# Side-chain replacements in an antibody Fv against a Clostridium DUF3006 protein

The target is a DUF3006 domain-containing protein from Clostridium.

Target sequence: MIILNEIVKHDIFGLGIITEVQDHRITVKFEDEIEIKIFLYPEAFEKYLIAANPEIESYVLDELRIKKEQMQLELEEKERESDELKEKIEKISNVKKKRVTKSRKK

Starting Fv, numbered sequentially along each chain: VH: EVQLVQSGRGLVRPGGSLRLSCAASGFTSNTLYMSWVRQGPGMGLEWVSTIRLIGGRTYYVDSVKGRFTISRDNSKDTLFLHMTSLRAEDTAVYYCAKLPTGGPSDRDSDSWGQGTLVTVSS VL: DIVMTQSPSTLSASVGDRVTITCRASQSIFLFLAWYQQKPGKAPKLLMYKASSLHTGVPSRFSGSGSGTEFTLTISSLQTDDFATYYCQKDYFGPITFGPGTKVEIK

Structure prediction before any mutation:
């Protein structure tokens, strides 16, 4: 789906046109603004931008949903890996405590 | 296929409050918007409110702004319309709806609840 | 805000007639218009989306045309099942807006 030249709306800046699309960013020229504005893509569509064309709106929100789901899965994996590491460190620490206790009794 | 089941009817005095509910089932993961549409006695359809499911952005017709709140229960796929400061002109059948938004084929369909009659009368 | 209007408000017709209903928007909505049919006591149902795309299961006697500010719904040969009220609805930016409706009645 090509989003270049699509019309968007911002609550503060009003109506604008996407004039450049790169990687994770879009450039928007708003009617009443001299300066162009740069937004994260697709994240800006969560709270800041609405696309006029419902086909584009559906496309960008679907991309946003997918990106958010992927980021959540990656966060959950990192937390699981961290918890597993903490458990292993705790087991090692408990083994060292038992060795120290045995040595003192001798 | 989205299925929408609404709450029963409500009779409320002017100035009162009422909360409508709409339980969704089926394939709601592809649904981007949910709406409330009302129809007064002998009147046409009037859009009332929409919620954009990702991000939770909400929209209201001017006549209900500050009085009505659309929301959903993230855990149960249930849509709500919380209505306060009700007026006689709010008397209508209220539909919850999934309306087409254009774009990919899953968004070219509609689903409507059965309607909930709200009567605001002394 | 974009205001939607419909004409005529009421239309009397006989089975077999060609029926045309017009919807107008106060500003361009490009192709982003839907048509709904509603019978008394029932929820509306989608007929057309994106001005001219026929919804699944809708008879081919229904067709839509137009873009920008003027749109038409046409029933090529009216059937008894088609006596109903028809609403247009914009699907372009922000708030959804319905037209006031066109009631198609038996002549």
């Amino acid at each position: 789906m090509i989003i270049l030249n699509e019309i968007v709306k911002h609550d503060i800046f009003g109506l604008g046109i996407i004039t450049e699309v790169q990687d994770h960013r879009i450039t928007v020229k708003f009617e009443d603004e001299i300066e162009i504005k740069i937004f994260l893509y697709p994240e800006a569509f969560e709270k800041y931008l609405i696309a006029a064309n419902p086909e584009i709106e559906s496309y960008v929100l679907d991309e946003l949903r997918i990106k958010k789901e992927q980021m959540q899965l990656e966060l959950e994996e990192k937390e699981r890996e961290s918890d597993e590491l903490k458990e292993k460190i705790e087991k090692i620490s408990n083994v060292k405590k038992k060795r120290v206790t045995k040595s003192r009794k001798k | 296929e989205v299925q929408l089941v609404q709450s029963g009817r409500g009779l409320v005095r002017p100035g009162g409050s009422l909360r409508l509910s709409c339980a969704a089932s089926g394939f709601t993961s592809n649904t981007l918007y949910m709406s409330w549409v009302r129809q007064g006695p002998g009147m046409g359809l009037e859009w009332v409110s929409t919620i954009r499911l990702i991000g939770g952005r909400t929209y209201y017709v001017d006549s209900v702004k500050g009085r009505f709140t659309i929301s959903r229960d993230n855990s149960k796929d249930t849509l709500f319309l919380h209505m306060t400061s009700l007026r006689a002109e709010d008397t209508a059948v209220y539909y919850c709806a999934k309306l087409p938004t254009g774009g990919p084929s899953d968004r070219d369909s509609d689903s409507w609840g059965q309607g909930t009659l709200v009567t605001v009368s002394s | 805000d974009i205001v939607m209007t419909q004409s005529p408000s009421t239309l009397s017709a006989s089975v077999g007639d060609r029926v045309t209903i017009t919807c107008r928007a106060s500003q361009s909505i490009f192709l982003f218009l839907a048509w709904y049919q509603q019978k008394p006591g029932k929820a509306p149902k989608l007929l057309m989306y994106k001005a001219s795309s026929l919804h699944t299961g809708v008879p081919s006697r229904f067709s839509g045309s137009g873009s920008g500010t003027e749109f038409t719904l046409t029933i090529s040969s009216l059937q008894t099942d088609d006596f109903a009220t028809y609403y247009c609805q914009k699907d372009y930016f922000g708030p959804i807006t319905f037209g006031p409706g066109t009631k198609v009645e038996i002549k």

All structures and effects on binding here are computed, from a model's assessment of each predicted interface, and none is measured.

## The light-chain aromatics and heavy Arg52

The first candidate, light F32L, is predicted to weaken binding. In CDR-L1, Phe32 lies against target Asn53 and Pro54, and with leucine there the model cannot place the Fv reliably. Aromatic rings stack well on proline, so losing that flat face may be the cost in this background. The starting design remains the incumbent, the one on which the next candidate is built.

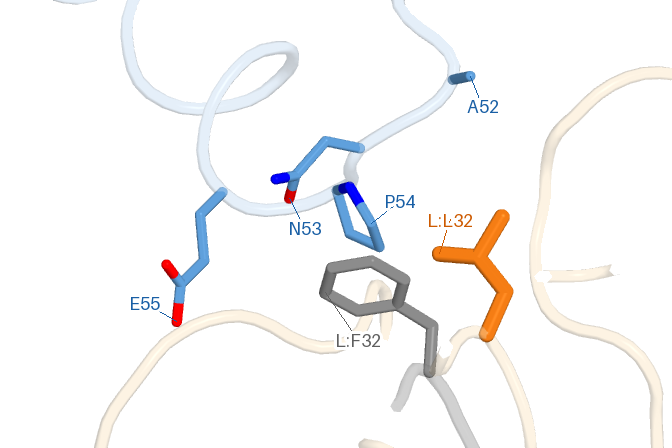
Light F32L beside target Asn53 and Pro54, with the old side chain in gray, the new one in orange and target residues in blue. Throughout, dashed lines are the polar contacts of just the one model drawn; the description keeps to bonds found in a majority of the models.

With heavy R52N/G102D/R107N and light D91H, predicted affinity falls steeply. Heavy Arg52, in CDR-H2, forms a salt bridge with target Glu57, hydrogen bonds to the backbone of Phe45 and Leu49, and touches Leu61. Heavy Gly102 grazes target Pro54 and Glu55, light Asp91 rests on Pro54, and heavy Arg107 has no lasting contact. The variant has no dependable pose, and although the lost Arg52 is a natural suspect, the replacements cannot be separated.

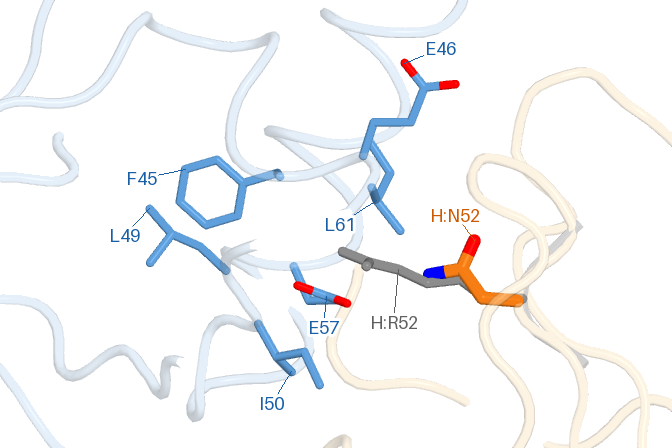
Heavy R52N, laid onto the incumbent's pose, near target Phe45, Leu49 and Glu57.

Light Y92L leaves predicted affinity about unchanged, and the incumbent keeps its tyrosine. Both side chains sit against target Ala52, which suggests that this CDR-L3 contact needs neither the ring nor its hydroxyl.

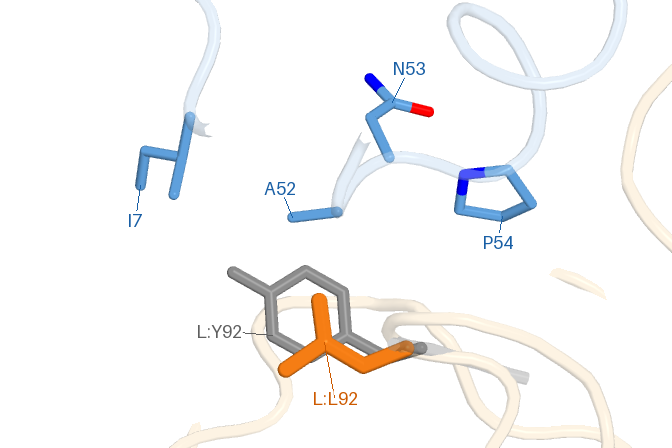
Light Y92L with target Ile7, Ala52, Asn53 and Pro54.

Heavy R52M is predicted to destabilize the complex. Methionine is long and flexible like arginine, but its side chain can neither pair with target Glu57 nor donate hydrogen bonds to the backbone. No convincing pose emerges, and the likely reading is that reach alone is not enough.

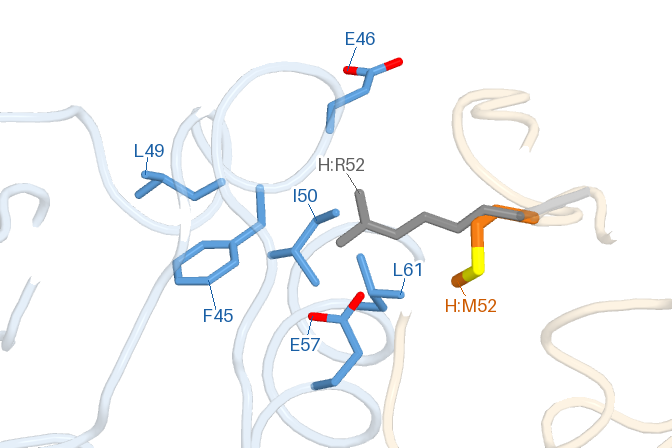
Heavy R52M, overlaid on the incumbent's pose, among target Phe45, Leu49, Glu57 and Leu61.

For light Y92R, predicted binding is much weaker. The contact with target Ala52 that tyrosine and leucine both make is nonpolar, and a guanidinium group would be expensive to strip of water there. This is only an inference, since the variant's placement is uncertain.

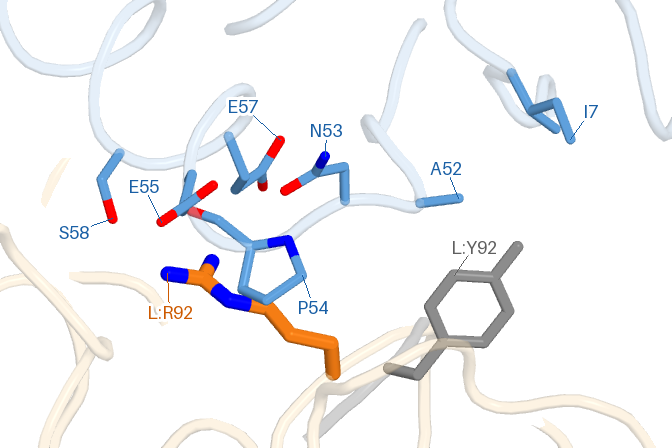
Light Y92R, set onto the incumbent's pose, near target Ile7, Ala52, Pro54 and Glu55.

Combining heavy R52K/R57S/R107Y with light F93S lowers predicted affinity. In the incumbent, heavy Arg57 forms a salt bridge with target Asp11, hydrogen bonds to the Lys47 backbone and leans on Ile50. Light Phe93 nestles among target Ile7, Val8, Lys9, Leu15, Ile50, Ala51 and Ala52. Serine is probably too small for either role, while lysine keeps the charge of heavy Arg52 without its forked hydrogen-bonding head. The pose is unresolved, and no single replacement can take the blame.

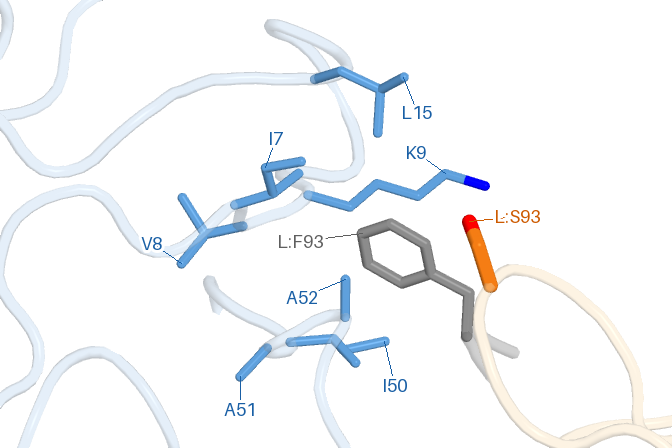
Light F93S, laid onto the incumbent's pose, facing target Ile7, Leu15, Ile50 and Ala52.

## The target helix and the neighbouring backbone

Heavy L32Y raises predicted affinity, and this candidate becomes the incumbent. In CDR-H1, Leu32 simply touches Ser58 and Leu61 on a target helix. Tyrosine keeps the Leu61 contact, lies against Asp62 and hydrogen bonds to both Asp62 and Arg65. This helical face has a hydrophobic residue next to charged ones, which plausibly suits a ring with a polar tip.

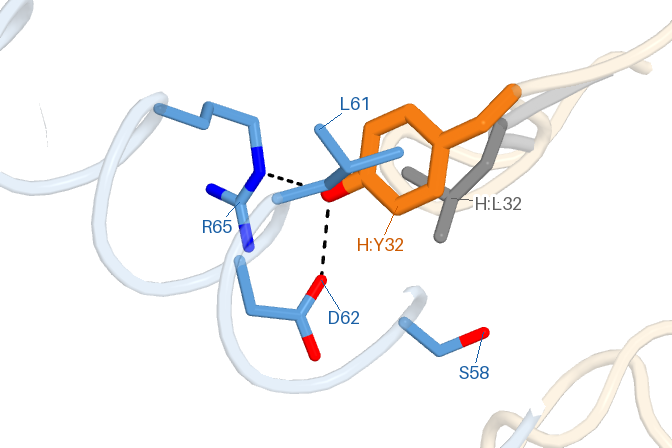
Heavy L32Y against target Ser58, Leu61, Asp62 and Arg65.

On that background, heavy R52Y is predicted to weaken binding. Arginine ties target Glu57 to the backbone of Phe45 and Leu49, whereas the tyrosine variant finds no settled position. A neutral hydroxyl on a rigid ring seems unable to serve that whole cluster of acceptors.

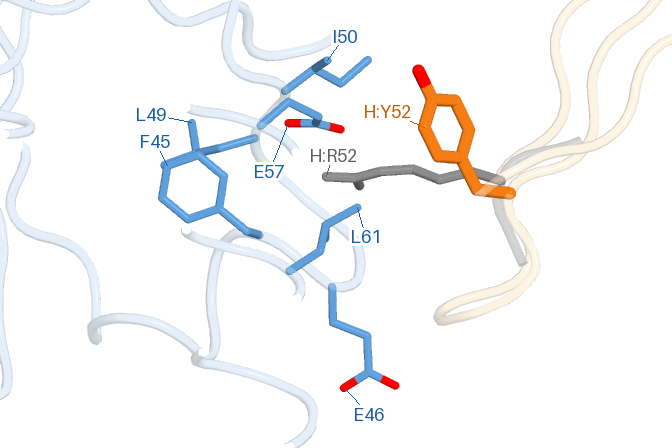
Heavy R52Y, superimposed on the incumbent's pose, with target Phe45, Leu49 and Glu57.

Predicted affinity is far lower with light F32I. The incumbent's phenylalanine covers target Asn53, Pro54 and Glu55, and the variant cannot be placed with confidence. Like leucine, isoleucine lacks the flat ring, and its branch close to the backbone may fit even less well.

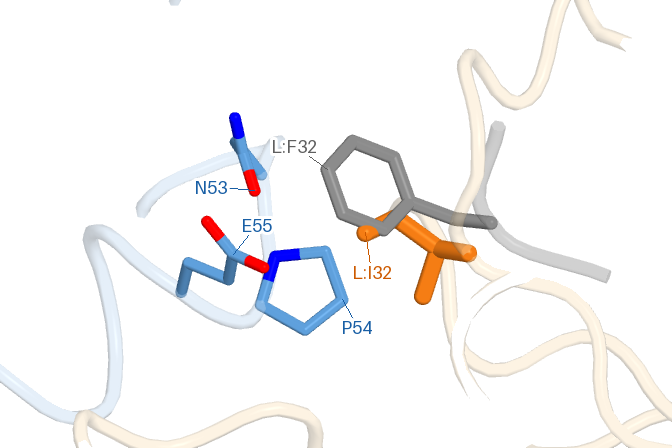
Light F32I next to target Asn53, Pro54 and Glu55.

Heavy R52W is predicted to destabilize the complex severely. Tryptophan cannot reproduce arginine's salt bridge to target Glu57, and its bulk may crowd the backbone around Phe45 and Leu49, though there is no trustworthy pose to show this. As with methionine and tyrosine, a large neutral side chain does not stand in for arginine.

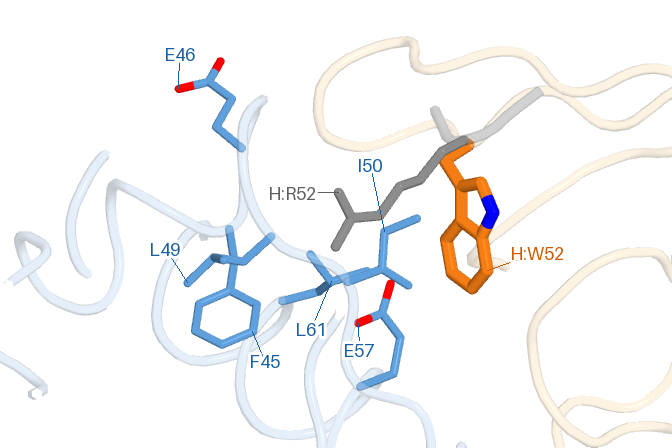
Heavy R52W, laid onto the incumbent's pose, near target Phe45, Leu49, Glu57 and Leu61.

## CDR-H3 and the rim of the site

With heavy D110E, predicted binding is stronger, and the replacement is carried forward alongside heavy L32Y. Neither aspartate nor glutamate at this CDR-H3 position holds a steady contact with the target. Elsewhere, heavy Arg52 gains a hydrogen bond to the target Glu46 backbone and light Phe30 meets target Ile7, while light Phe32 leaves target Glu55. The Fv may settle a little differently, but the contacts do not explain why.

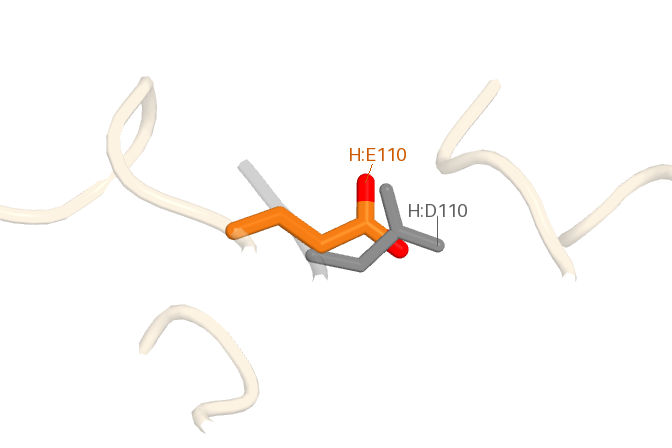
Heavy D110E, with no target residue close enough to be drawn.

The next candidate joins heavy G55N/D106G to light F32L/G94T, and predicted affinity rises, so all four replacements enter the incumbent. Heavy Gly55 only brushes target Glu46 and Lys47, whereas Asn55 lies against Glu46 and hydrogen bonds to its backbone. Light Leu32 meets target Ala52 and Asn53, where phenylalanine meets Asn53 and Pro54. Light Thr94 just reaches target Lys9, and heavy position 106 still has no lasting contact.

Around them, heavy Tyr32 adds a contact with target Ser58 and a hydrogen bond to the Leu61 backbone, and light Phe93 picks up target Ile7. Heavy Arg52 lets go of target Leu49 and Leu61, and heavy Ile54 loses target Glu46. The new asparagine is an attractive explanation, but nothing isolates it. Light F32L is unfavorable alone in the starting design, so here it either fits its new surroundings or is outweighed by its companions.

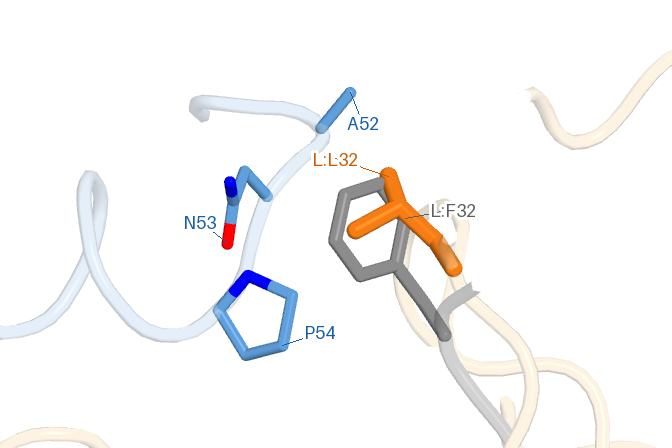
Light F32L with target Ala52, Asn53 and Pro54.

## CDR-H1 and the light-chain surface around target Ala52

Heavy Y32A makes predicted binding much weaker. By now Tyr32 lies along target Ser58, Leu61 and Asp62, with hydrogen bonds to the helix backbone and to the Asp62 and Arg65 side chains. Alanine has neither the reach nor the hydroxyl, and its pose is undetermined. The order of tyrosine over leucine, together with this loss, suggests that both size and a polar tip matter.

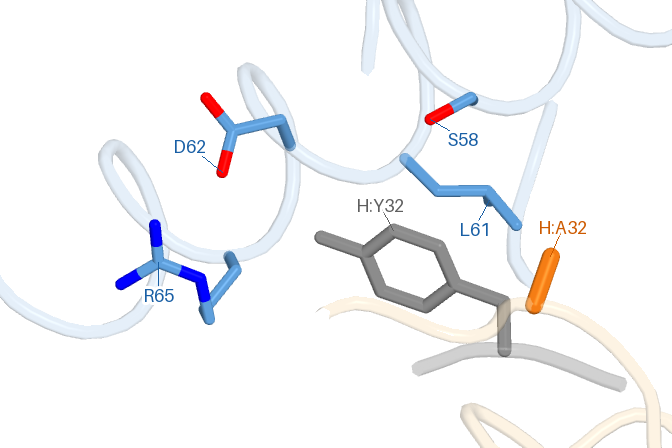
Heavy Y32A beside target Ser58, Leu61, Asp62 and Arg65.

For heavy I54V/P104Y with light L32K/K50H, predicted affinity falls sharply. Heavy Val54 touches target Leu61 where isoleucine reaches Leu64, and heavy Tyr104 finds target Tyr59 where proline has no steady partner. Light Lys32 hydrogen bonds to target Asn53 and meets Pro54, giving up leucine's contact with Ala52. Light His50 still touches target Glu55, but a hydrogen bond replaces lysine's salt bridge. That lost charge pair and the new charge at light position 32 are plausible costs, though neither is tested alone. New contacts evidently do not guarantee a better prediction.

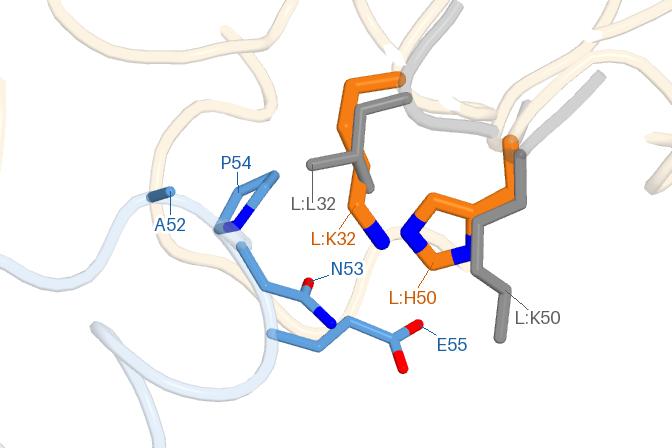
Light L32K/K50H near target Ala52, Asn53, Pro54 and Glu55.

Heavy S29T/R52W together with light L32V/F93I is predicted to weaken binding greatly. In the incumbent, heavy Ser29 hydrogen bonds to target Arg65, and heavy Arg52 holds target Glu57 and the backbone of Phe45 and Glu46. Light Leu32 covers target Ala52 and Asn53, while light Phe93 fills its patch and makes a main-chain hydrogen bond with Ala52. The variant gives no reliable pose for comparison. Heavy R52W is very costly by itself in an earlier background and could be enough, so this says little about the other replacements.

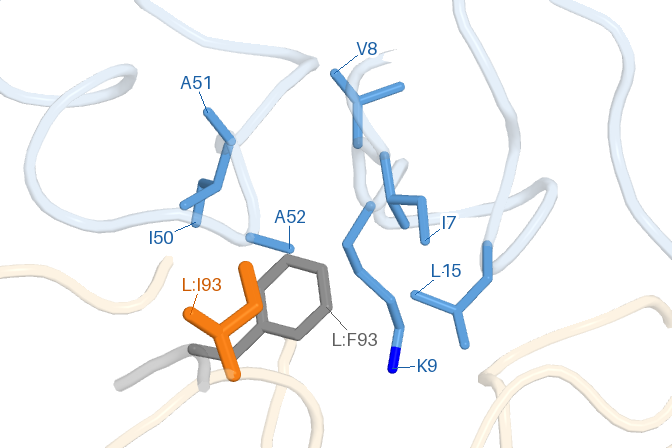
Light F93I, overlaid on the incumbent's pose, among target Ile7, Val8, Leu15, Ile50 and Ala52.

With light Y92E, predicted affinity is much lower, and the incumbent stands. Glutamate only skims target Ala52, on which tyrosine rests, and neighbouring light Phe93 loses target Ile7, Val8 and Lys9. A new hydrogen bond from the light Thr94 backbone to Lys9 does not compensate. Since leucine is tolerated here while arginine and glutamate are not, the position appears to reject charge of either sign.

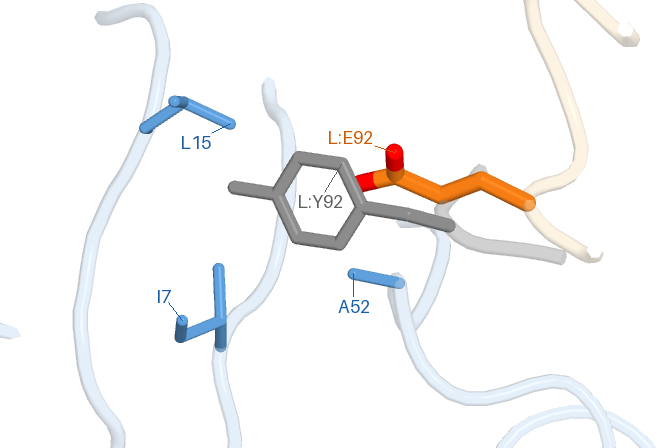
Light Y92E with target Ile7, Leu15 and Ala52.

## The interface as a whole

The best design carries heavy L32Y/G55N/D106G/D110E and light F32L/G94T. Its predicted binding is much stronger than that of the starting design, although confidence in the modelled interface is only moderate.

Final sequence: VH: EVQLVQSGRGLVRPGGSLRLSCAASGFTSNTYYMSWVRQGPGMGLEWVSTIRLINGRTYYVDSVKGRFTISRDNSKDTLFLHMTSLRAEDTAVYYCAKLPTGGPSGRDSESWGQGTLVTVSS VL: DIVMTQSPSTLSASVGDRVTITCRASQSIFLLLAWYQQKPGKAPKLLMYKASSLHTGVPSRFSGSGSGTEFTLTISSLQTDDFATYYCQKDYFTPITFGPGTKVEIK

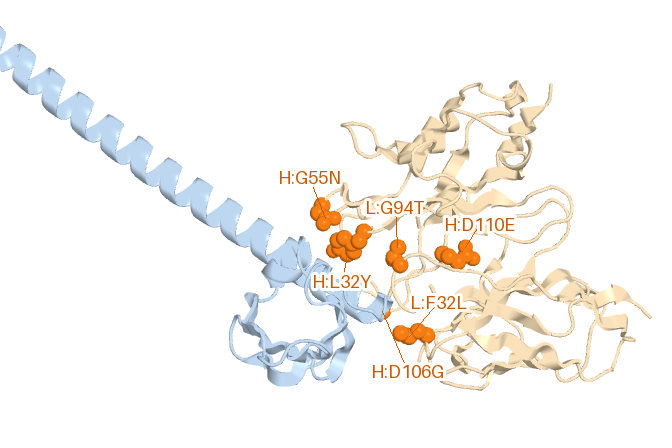
The whole final complex, with the target in pale blue, the binder in pale orange and side chains that differ from the start as orange spheres.

On the heavy chain, the predictions favor arginine at position 52, pairing with target Glu57 and donating hydrogen bonds to the backbone around Phe45. They also favor tyrosine at position 32, covering target Leu61 and reaching Asp62 and Arg65. On the light chain, position 92 does best with an uncharged, largely hydrophobic side chain against target Ala52, either tyrosine or leucine. Single replacements support each of these preferences.

Other preferences rest on modelled contacts and combined replacements, so they are less certain. They are a large hydrophobic ring at light 93 for the patch around target Ile7, Leu15 and Ile50, positive charges at light 50 and heavy 57 for target Glu55 and Asp11 respectively, and asparagine at heavy 55 near target Glu46. Glutamate at heavy 110 is favored without an evident contact.

The predictions argue against exchanging heavy Arg52, even for another large residue, against trimming heavy Tyr32, and against putting a charge at light 92. At light 32 they favor phenylalanine over leucine or isoleucine when nothing else changes, and support leucine only together with the replacements that accompany it.